Side-chain changes in an antibody Fv against a DUF1492 domain-containing protein

The starting design is an antibody Fv that lies across a largely helical surface of its target, a DUF1492 domain-containing protein. All complexes here are computer models, so the binding outcomes drawn from them are predictions, not measurements.

Target: MTKEELKEYTVLKDEVVQLEEQIVFWEERKTSIKSQIISDMPRAEGESKELIDILVRIEDTIKNLNKKTNKLIKKISEIEDTIESLGATERVLMRYRYIDNLKMFQIAQKMNYSERQANNIHSKALKKIA

Starting design: VH: QVQLVQSGAEVKKPGSSVKVSCKASKYFFDRHDIHWVRQAPGQGLEWIGVIDPERDRRAYNQKFKGRATITADKSTSTAYMELSSLRSEDTAVYYCARGLFTDRLRLWGLDVWGQGTLVTVSS VL: QIQLTQSPSSLSASVGDRVTITCSASSSDEGGYWYQQKPGKAPKAWIYKADFKKSGVPSRFSGSGSGTDYTLTISSLQPEDFATYYCQQSSYNSSTFGGGTKVEIK

The predicted pose of the binder on its target:
């Protein structure tokens, strides 16, 4: 597994976060419209159409979210299977880097290594799984 | 390996409170939700709630709202669940469990579980 | 609140039998998670998102389903499969477990 294939998990996770943010945005908009509809004031048919359009958008976004989460779960398994052959220190570092998405300086801090030591471990791990 | 280690068994009187701890190791605590689940003797699993440590966001099963408080201390990688106004039916094993990652909208599955903490509520 | 009906609540089968456990939800949300629990032990993650097995899960276990209906199948039951199996489904900031299926070996 190449470094680029390992990074695909991070890209998928970023996409999931973006889809989640879209759903939160539309759920808040839906709530605002429902409050207006509950009022005793007459309302135009256009407001009912906007609510329907929002509900469709939420459903479509949830479907896309489900597709991405299936890929995420598959990618996590591929990463775990790939790193299983590594030594314990290398496995911990690779999980921090490619599953937990920490930067190398954060990983060095958490593992009590210098950044140089962490980078050397990372490079050796990448060569072993290439 | 990723681990969740819980505090020891507790015996409590009705009306008191209990606080169970869950210490995480070998992963970045902030990047994964922590859930609390209980199991009464001979019964199934019952979800209590969740904390997102990165955002300090919480959600609770409506059954426990007002009695359960879930917290996290990122500096010690430890989650806590406190249950107040204990009754005999709160006697159960309490588990913490890790989500695959943090998620504002849904659960991803609980991939690592603590060993469980028996809480016994008796007079 | 999601209503999650797991069936059967218990079953007894012989070694080598095919066993099927079903899970039906009142609404379509994030489901297809399965857990195995042996007596006196914490649950273990078993199957994610209907069809992905956790590392170390035997090939005789399979999951399927989508939307509101999910299935866990054991193609050839073994003595070590004696356990209770739970399904899980979640919605926005909420989660529910099925009632569990206790699998007993004859």
């Amino acid at each position: 597994m190449t470094k680029e294939e390992l990074k695909e998990y991070t890209v998928l996770k970023d996409e999931v976060v973006q889809l989640e943010e879209q759903i939160v945005f539309w759920e808040e908009r839906k709530t605002s419209i429902k409050s207006q509809i509950i009022s005793d004031m007459p309302r135009a048919e256009g407001e009912s159409k906007e609510l329907i359009d929002i509900l469709v958008r939420i459903e479509d976004t949830i479907k896309n979210l489900n597709k991405k989460t299936n890929k995420l779960i598959k990618k996590i398994s591929e990463i775990e299977d790939t790193i299983e052959s590594l030594g314990a220190t290398e496995r911990v570092l690779m999980r921090y880097r490619y599953i937990d998405n920490l930067k190398m300086f954060q990983i060095a801090q958490k593992m009590n290594y210098s950044e140089r030591q962490a980078n050397n471990i990372h490079s050796k791990a990448l060569k072993k799984i290439a | 390996q990723v681990q969740l280690v819980q505090s020891g068994a507790e015996v409590k009187k009705p009306g008191s409170s209990v606080k169970v701890s869950c210490k995480a190791s070998k992963y970045f605590f902030d990047r994964h939700d922590i859930h609390w689940v209980r199991q009464a003797p001979g019964q199934g699993l019952e979800w209590i709630g969740v904390i997102d440590p990165e955002r300090d966001r919480r959600a609770y099963n409506q059954k426990f709202k007002g009695r359960a408080t879930i917290t996290a201390d990122k500096s010690t990688s430890t989650a806590y669940m406190e249950l107040s106004s204990l009754r005999s039916e709160d006697t159960a094993v309490y588990y913490c469990a890790r989500g695959l990652f943090t998620d504002r909208l849904r659960l991803w599955g609980l991939d690592v579980w603590g060993q469980g903490t028996l809480v016994t509520v008796s007079s | 609140q999601i209503q999650l009906t797991q069936s059967p609540s218990s079953l007894s089968a012989s070694v080598g039998d095919r066993v099927t456990i079903t899970c039906s939800a009142s609404s379509s949300d994030e489901g297809g998670y399965w857990y195995q629990q042996k007596p006196g032990k914490a649950p273990k993650a078993w199957i994610y998102k209907a069809d992905f097995k956790k590392s170390g899960v035997p090939s005789r276990f399979s999951g399927s389903g989508s939307g509101t209906d999910y299935t866990l199948t054991i193609s050839s039951l073994q003595p070590e499969d004696f356990a209770t199996y739970y399904c899980q489904q979640s919605s926005y900031n909420s989660s529910t477990f099925g009632g569990g299926t206790k699998v007993e070996i004859k």

Binder residues are marked HC (heavy chain) or LC (light chain) and numbered sequentially along each chain; unmarked residues are the target's. In CDR-H1, HC F28, HC R31 and HC H32 hydrogen-bond to D100. CDR-H3 rests against I23, L65, T69, L72 and I73, but brings acidic HC D103 close to acidic E20. LC Y48, LC K49 and LC F52 gather around I73.

1. HC R31N/D103R with LC K49N leaves predicted binding about the same. HC N31 keeps the hydrogen bond to the D100 backbone, and LC N49 the one to N70. HC R103 removes the like-charge pairing but only grazes E20. The starting design remains the working design.

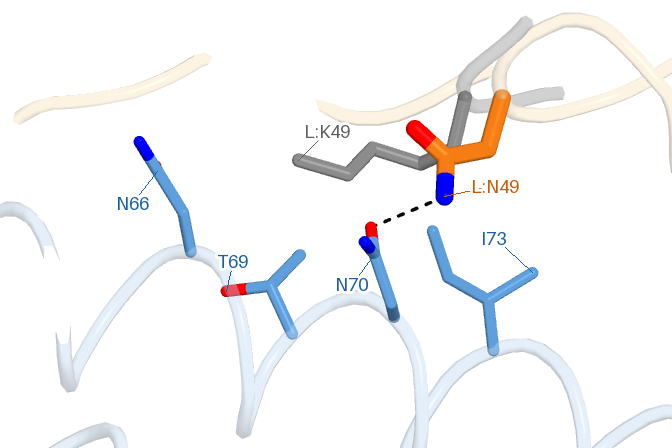
LC K49N beside N70 and I73, with the old side chain gray, the new one orange and target residues blue. Each close-up shows one of several predicted models, with close polar atoms joined by dashes; some don't hold up in repeat predictions, and the text doesn't count them.

2. HC Y27M with LC E30H/F52R is strongly disfavored by the calculation. The candidate cannot be placed reliably, so its contacts are unknown. Of the replaced residues, only LC F52 packs appreciably, against I73 and S77, and a charged arginine may fill that role poorly.

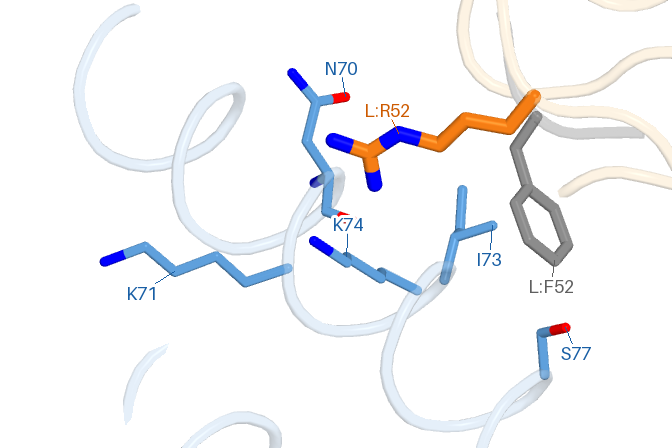
LC F52R near I73 and S77, overlaid on the earlier pose.

3. HC R31E/F101Y with LC Y48L is a much poorer predicted binder, with no dependable binding mode. Possible causes are an acid beside D100, a hydroxyl beside nonpolar L72, and the loss of an aromatic ring against I73.

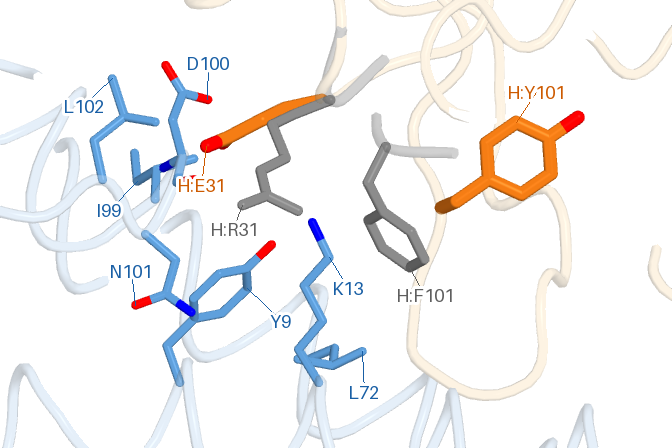
HC R31E/F101Y near L72 and D100, overlaid on the earlier pose.

4. For HC Y27D/D103E with LC Y33R, the predicted effect is strongly negative, and the geometry is uncertain. HC E103 retains the charge that opposes E20, while both tyrosines, previously in only slight contact, give way to charged groups. No single mutation can be blamed.

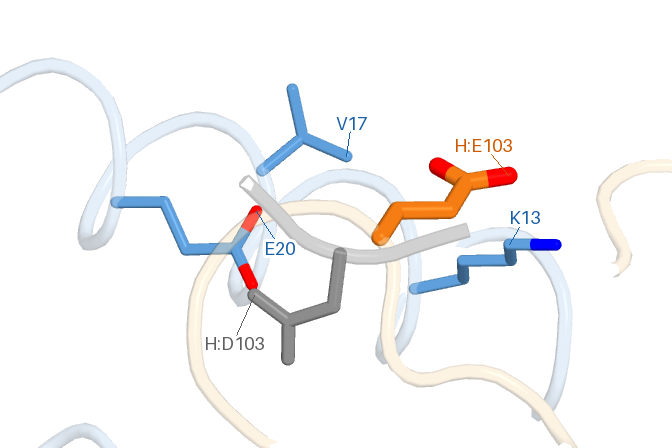
HC D103E near K13 and E20, overlaid on the earlier pose.

5. HC H32Y/T102P/R106L is predicted to stabilize the complex. HC Y32 keeps the hydrogen bond to D100 and adds packing, and HC P102 makes a new contact with Y9. Where HC R106 reaches L65 and N66, the leucine lies against E20 and I23. E20 now accepts backbone hydrogen bonds from HC L105 and HC L106, forms a salt bridge with HC R104, and no longer faces HC D103. Better accommodation of this carboxylate plausibly helps, though the mutations are not separated. This candidate becomes the working design.

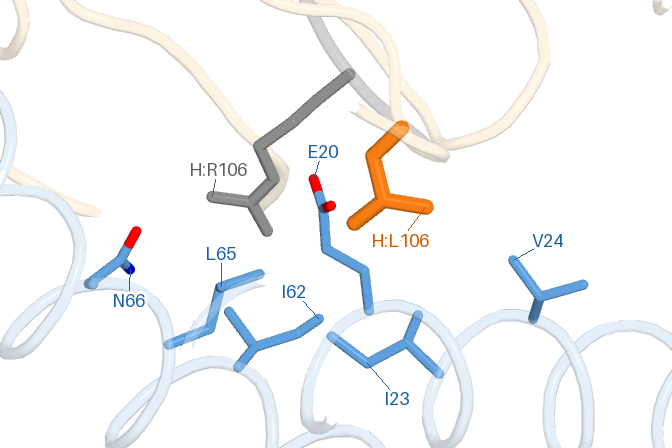
HC R106L among E20, I23, L65 and N66.

6. HC F28E is computed to be roughly neutral. Glutamate preserves the backbone hydrogen bond to D100 and the packing against D100 and L102, and trades packing with K110 for a salt bridge. An aromatic ring seems dispensable here, but the mutation is not kept.

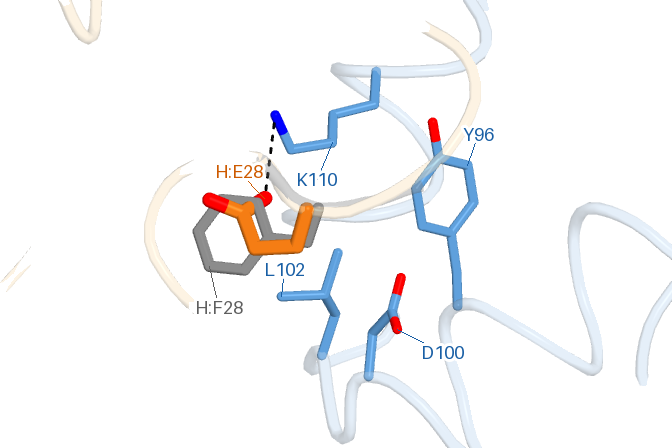
HC F28E beside D100, L102 and K110.

7. LC K53L makes little predicted difference and is set aside. Neither residue holds a steady contact with the target in these models.

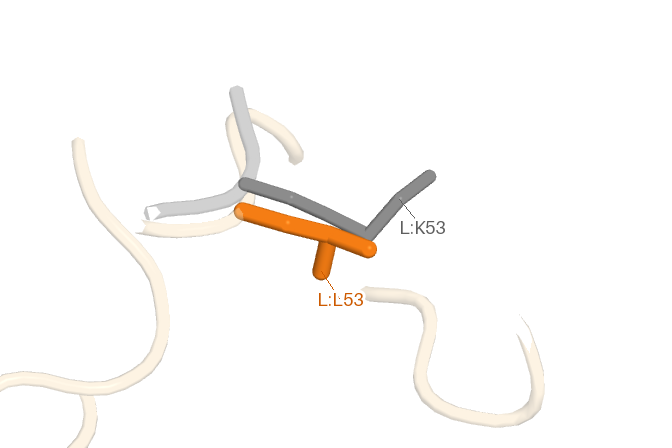
LC K53L, with no target residue close enough to draw.

8. HC R104S is favored by the calculation. The salt bridge to E20 disappears, as does one between HC D103 and K13, while the HC P102 backbone gains a hydrogen bond to K13. Serine itself hardly meets the target, so the contacts do not readily explain the gain; a smaller side chain may let the loop settle. The mutation is carried forward.

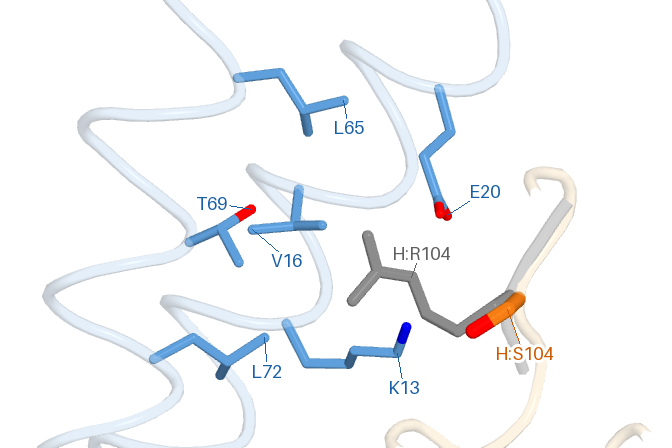
HC R104S near K13, V16 and E20.

9. HC F28T with LC Y92I is a better predicted binder and becomes the working design. Threonine gives up L102 and K110, but its hydroxyl adds a hydrogen bond to D100 alongside the backbone one. LC I92 keeps contact with E27 and releases V24. In CDR-H3, HC F101 shifts from T69 and I73 to V16, and HC P102 meets I99. The added hydrogen bond is an attractive explanation, but either mutation could contribute.

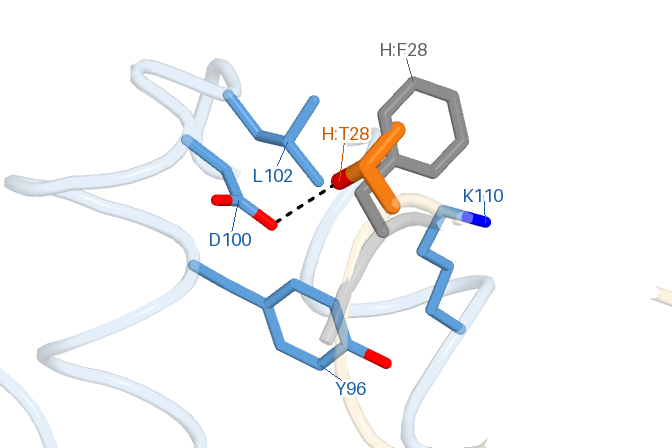
HC F28T beside Y96, D100 and L102.

10. HC R31D with LC K49Q/F52T is computed to be highly unfavorable. HC D31 loses the bond to the D100 backbone, perhaps because the acids repel. LC Q49 gains a hydrogen bond to N66 but leaves I73, and both new LC side chains lose packing against N70.

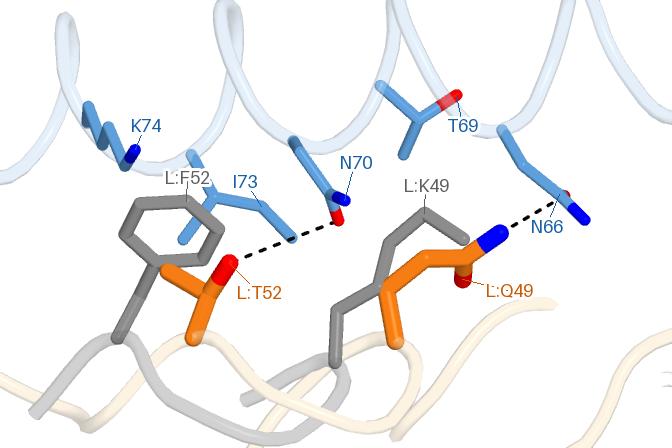
LC K49Q/F52T near N66, N70, I73 and K74.

11. HC T28V/F101M with LC S55L is predicted to destabilize the complex severely, and no trustworthy placement emerges. The mutations remove hydroxyls that bond to D100 and D81, along with the ring seated against V16, L72 and I76. Any of these losses could matter.

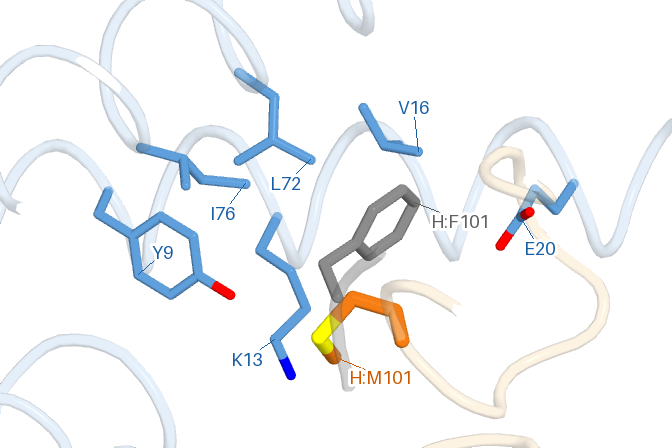
HC F101M near V16, L72 and I76, overlaid on the earlier pose.

12. The calculation strongly disfavors HC R31H/L106R. Both positions keep their hydrogen bonds, and HC R106 adds contact with L65, but HC W108 leaves T69 and HC K26 leaves V92. The result fits a preference for leucine at HC 106, as in candidate 5, although these modest shifts hardly explain its size.

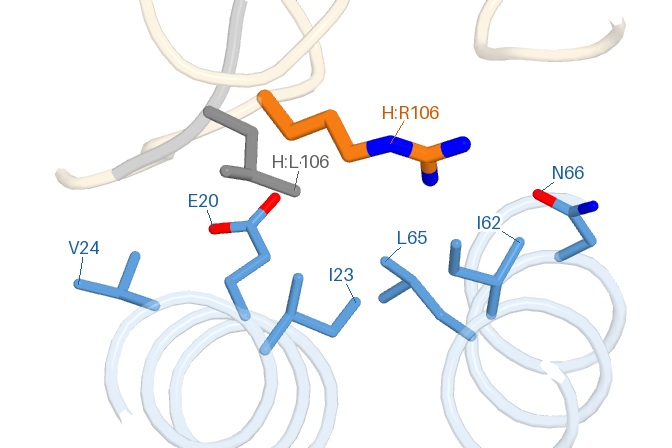
HC L106R among E20, I23 and L65.

13. HC Y27K alone has a large negative predicted effect. The tyrosine only brushes Y96 and D100, yet with lysine in its place HC T28 loses its hydrogen bonds to D100 and HC K26 loses V92. The ring probably supports the shape of CDR-H1, which would also fit candidates 2 and 4.

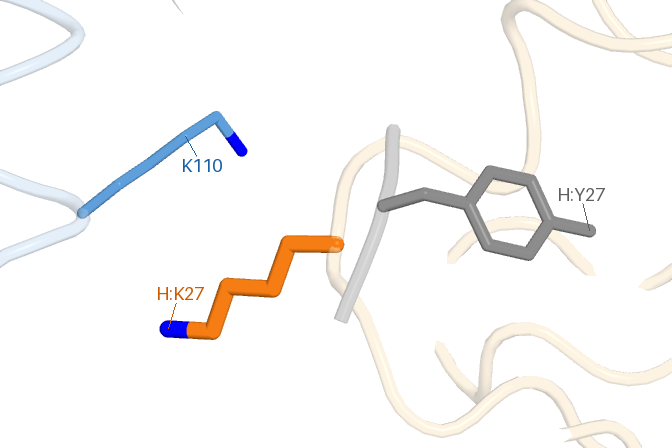
HC Y27K near K110, with the earlier binder overlaid on the new pose.

14. HC R31K/Y32Q is a far poorer predicted binder. Both positions lose their hydrogen bonds to D100, and HC F101 slips off V16. Lysine preserves the charge and glutamine the polarity, so reach and shape appear to matter too.

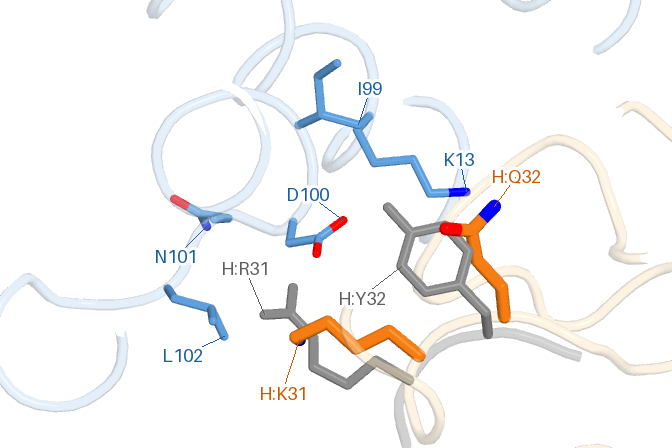
HC R31K/Y32Q near K13, D100 and L102.

15. HC T28I/L106F is computed to be very unfavorable. Isoleucine packs more widely, reaching Y96, L102 and K110, but makes no hydrogen bond to D100. Phenylalanine adds I23 and L65, while HC F101 loses V16 and HC P102 loses I99. The added bulk seems not to repay the interactions lost.

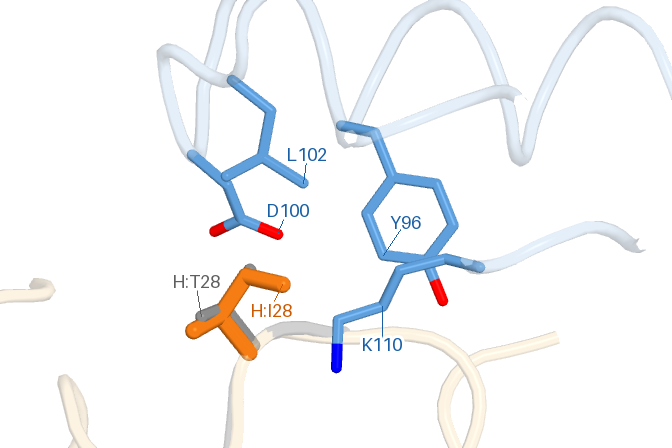
HC T28I beside Y96, D100, L102 and K110.

The best design of the series is candidate 9, a far better predicted binder than the start, with a confidently modeled interface. It carries HC F28T/H32Y/T102P/R104S/R106L and LC Y92I.

Final design: VH: QVQLVQSGAEVKKPGSSVKVSCKASKYTFDRYDIHWVRQAPGQGLEWIGVIDPERDRRAYNQKFKGRATITADKSTSTAYMELSSLRSEDTAVYYCARGLFPDSLLLWGLDVWGQGTLVTVSS VL: QIQLTQSPSSLSASVGDRVTITCSASSSDEGGYWYQQKPGKAPKAWIYKADFKKSGVPSRFSGSGSGTDYTLTISSLQPEDFATYYCQQSSINSSTFGGGTKVEIK

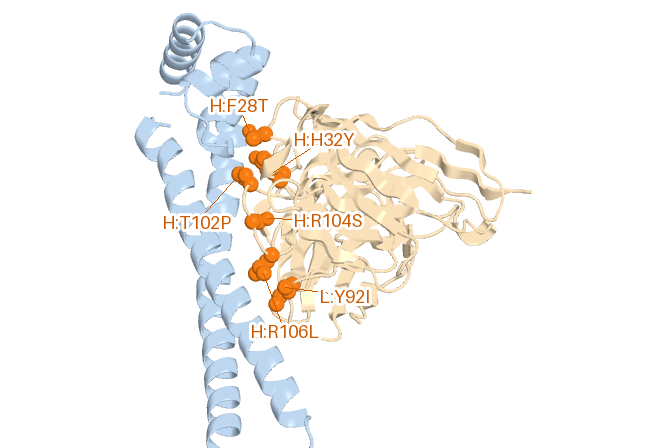
The final complex, with the target pale blue, the binder pale orange and side chains that differ from the start as orange spheres.

The predictions favor a binder that hydrogen-bonds to D100 and E20 while covering nonpolar helical surface. At D100, they favor a small hydroxyl side chain at HC 28, a donor such as arginine at HC 31 and tyrosine at HC 32, with HC Y27 as likely support. At E20, they favor backbone bonds from HC L105 and HC L106 alongside HC W108, in a loop with proline at HC 102 and serine at HC 104. HC F101 supplies a ring for V16, L72 and I76, while HC L100, LC Y48, LC K49 and LC F52 cover I73.

The calculations disfavor lysine at HC 27. On the less direct evidence of combined mutations, they also disfavor acids at HC 31, branched hydrocarbon side chains at HC 28, arginine or phenylalanine at HC 106, and replacement of HC F101 or LC F52. An extra salt bridge or broader packing does not by itself improve predicted binding.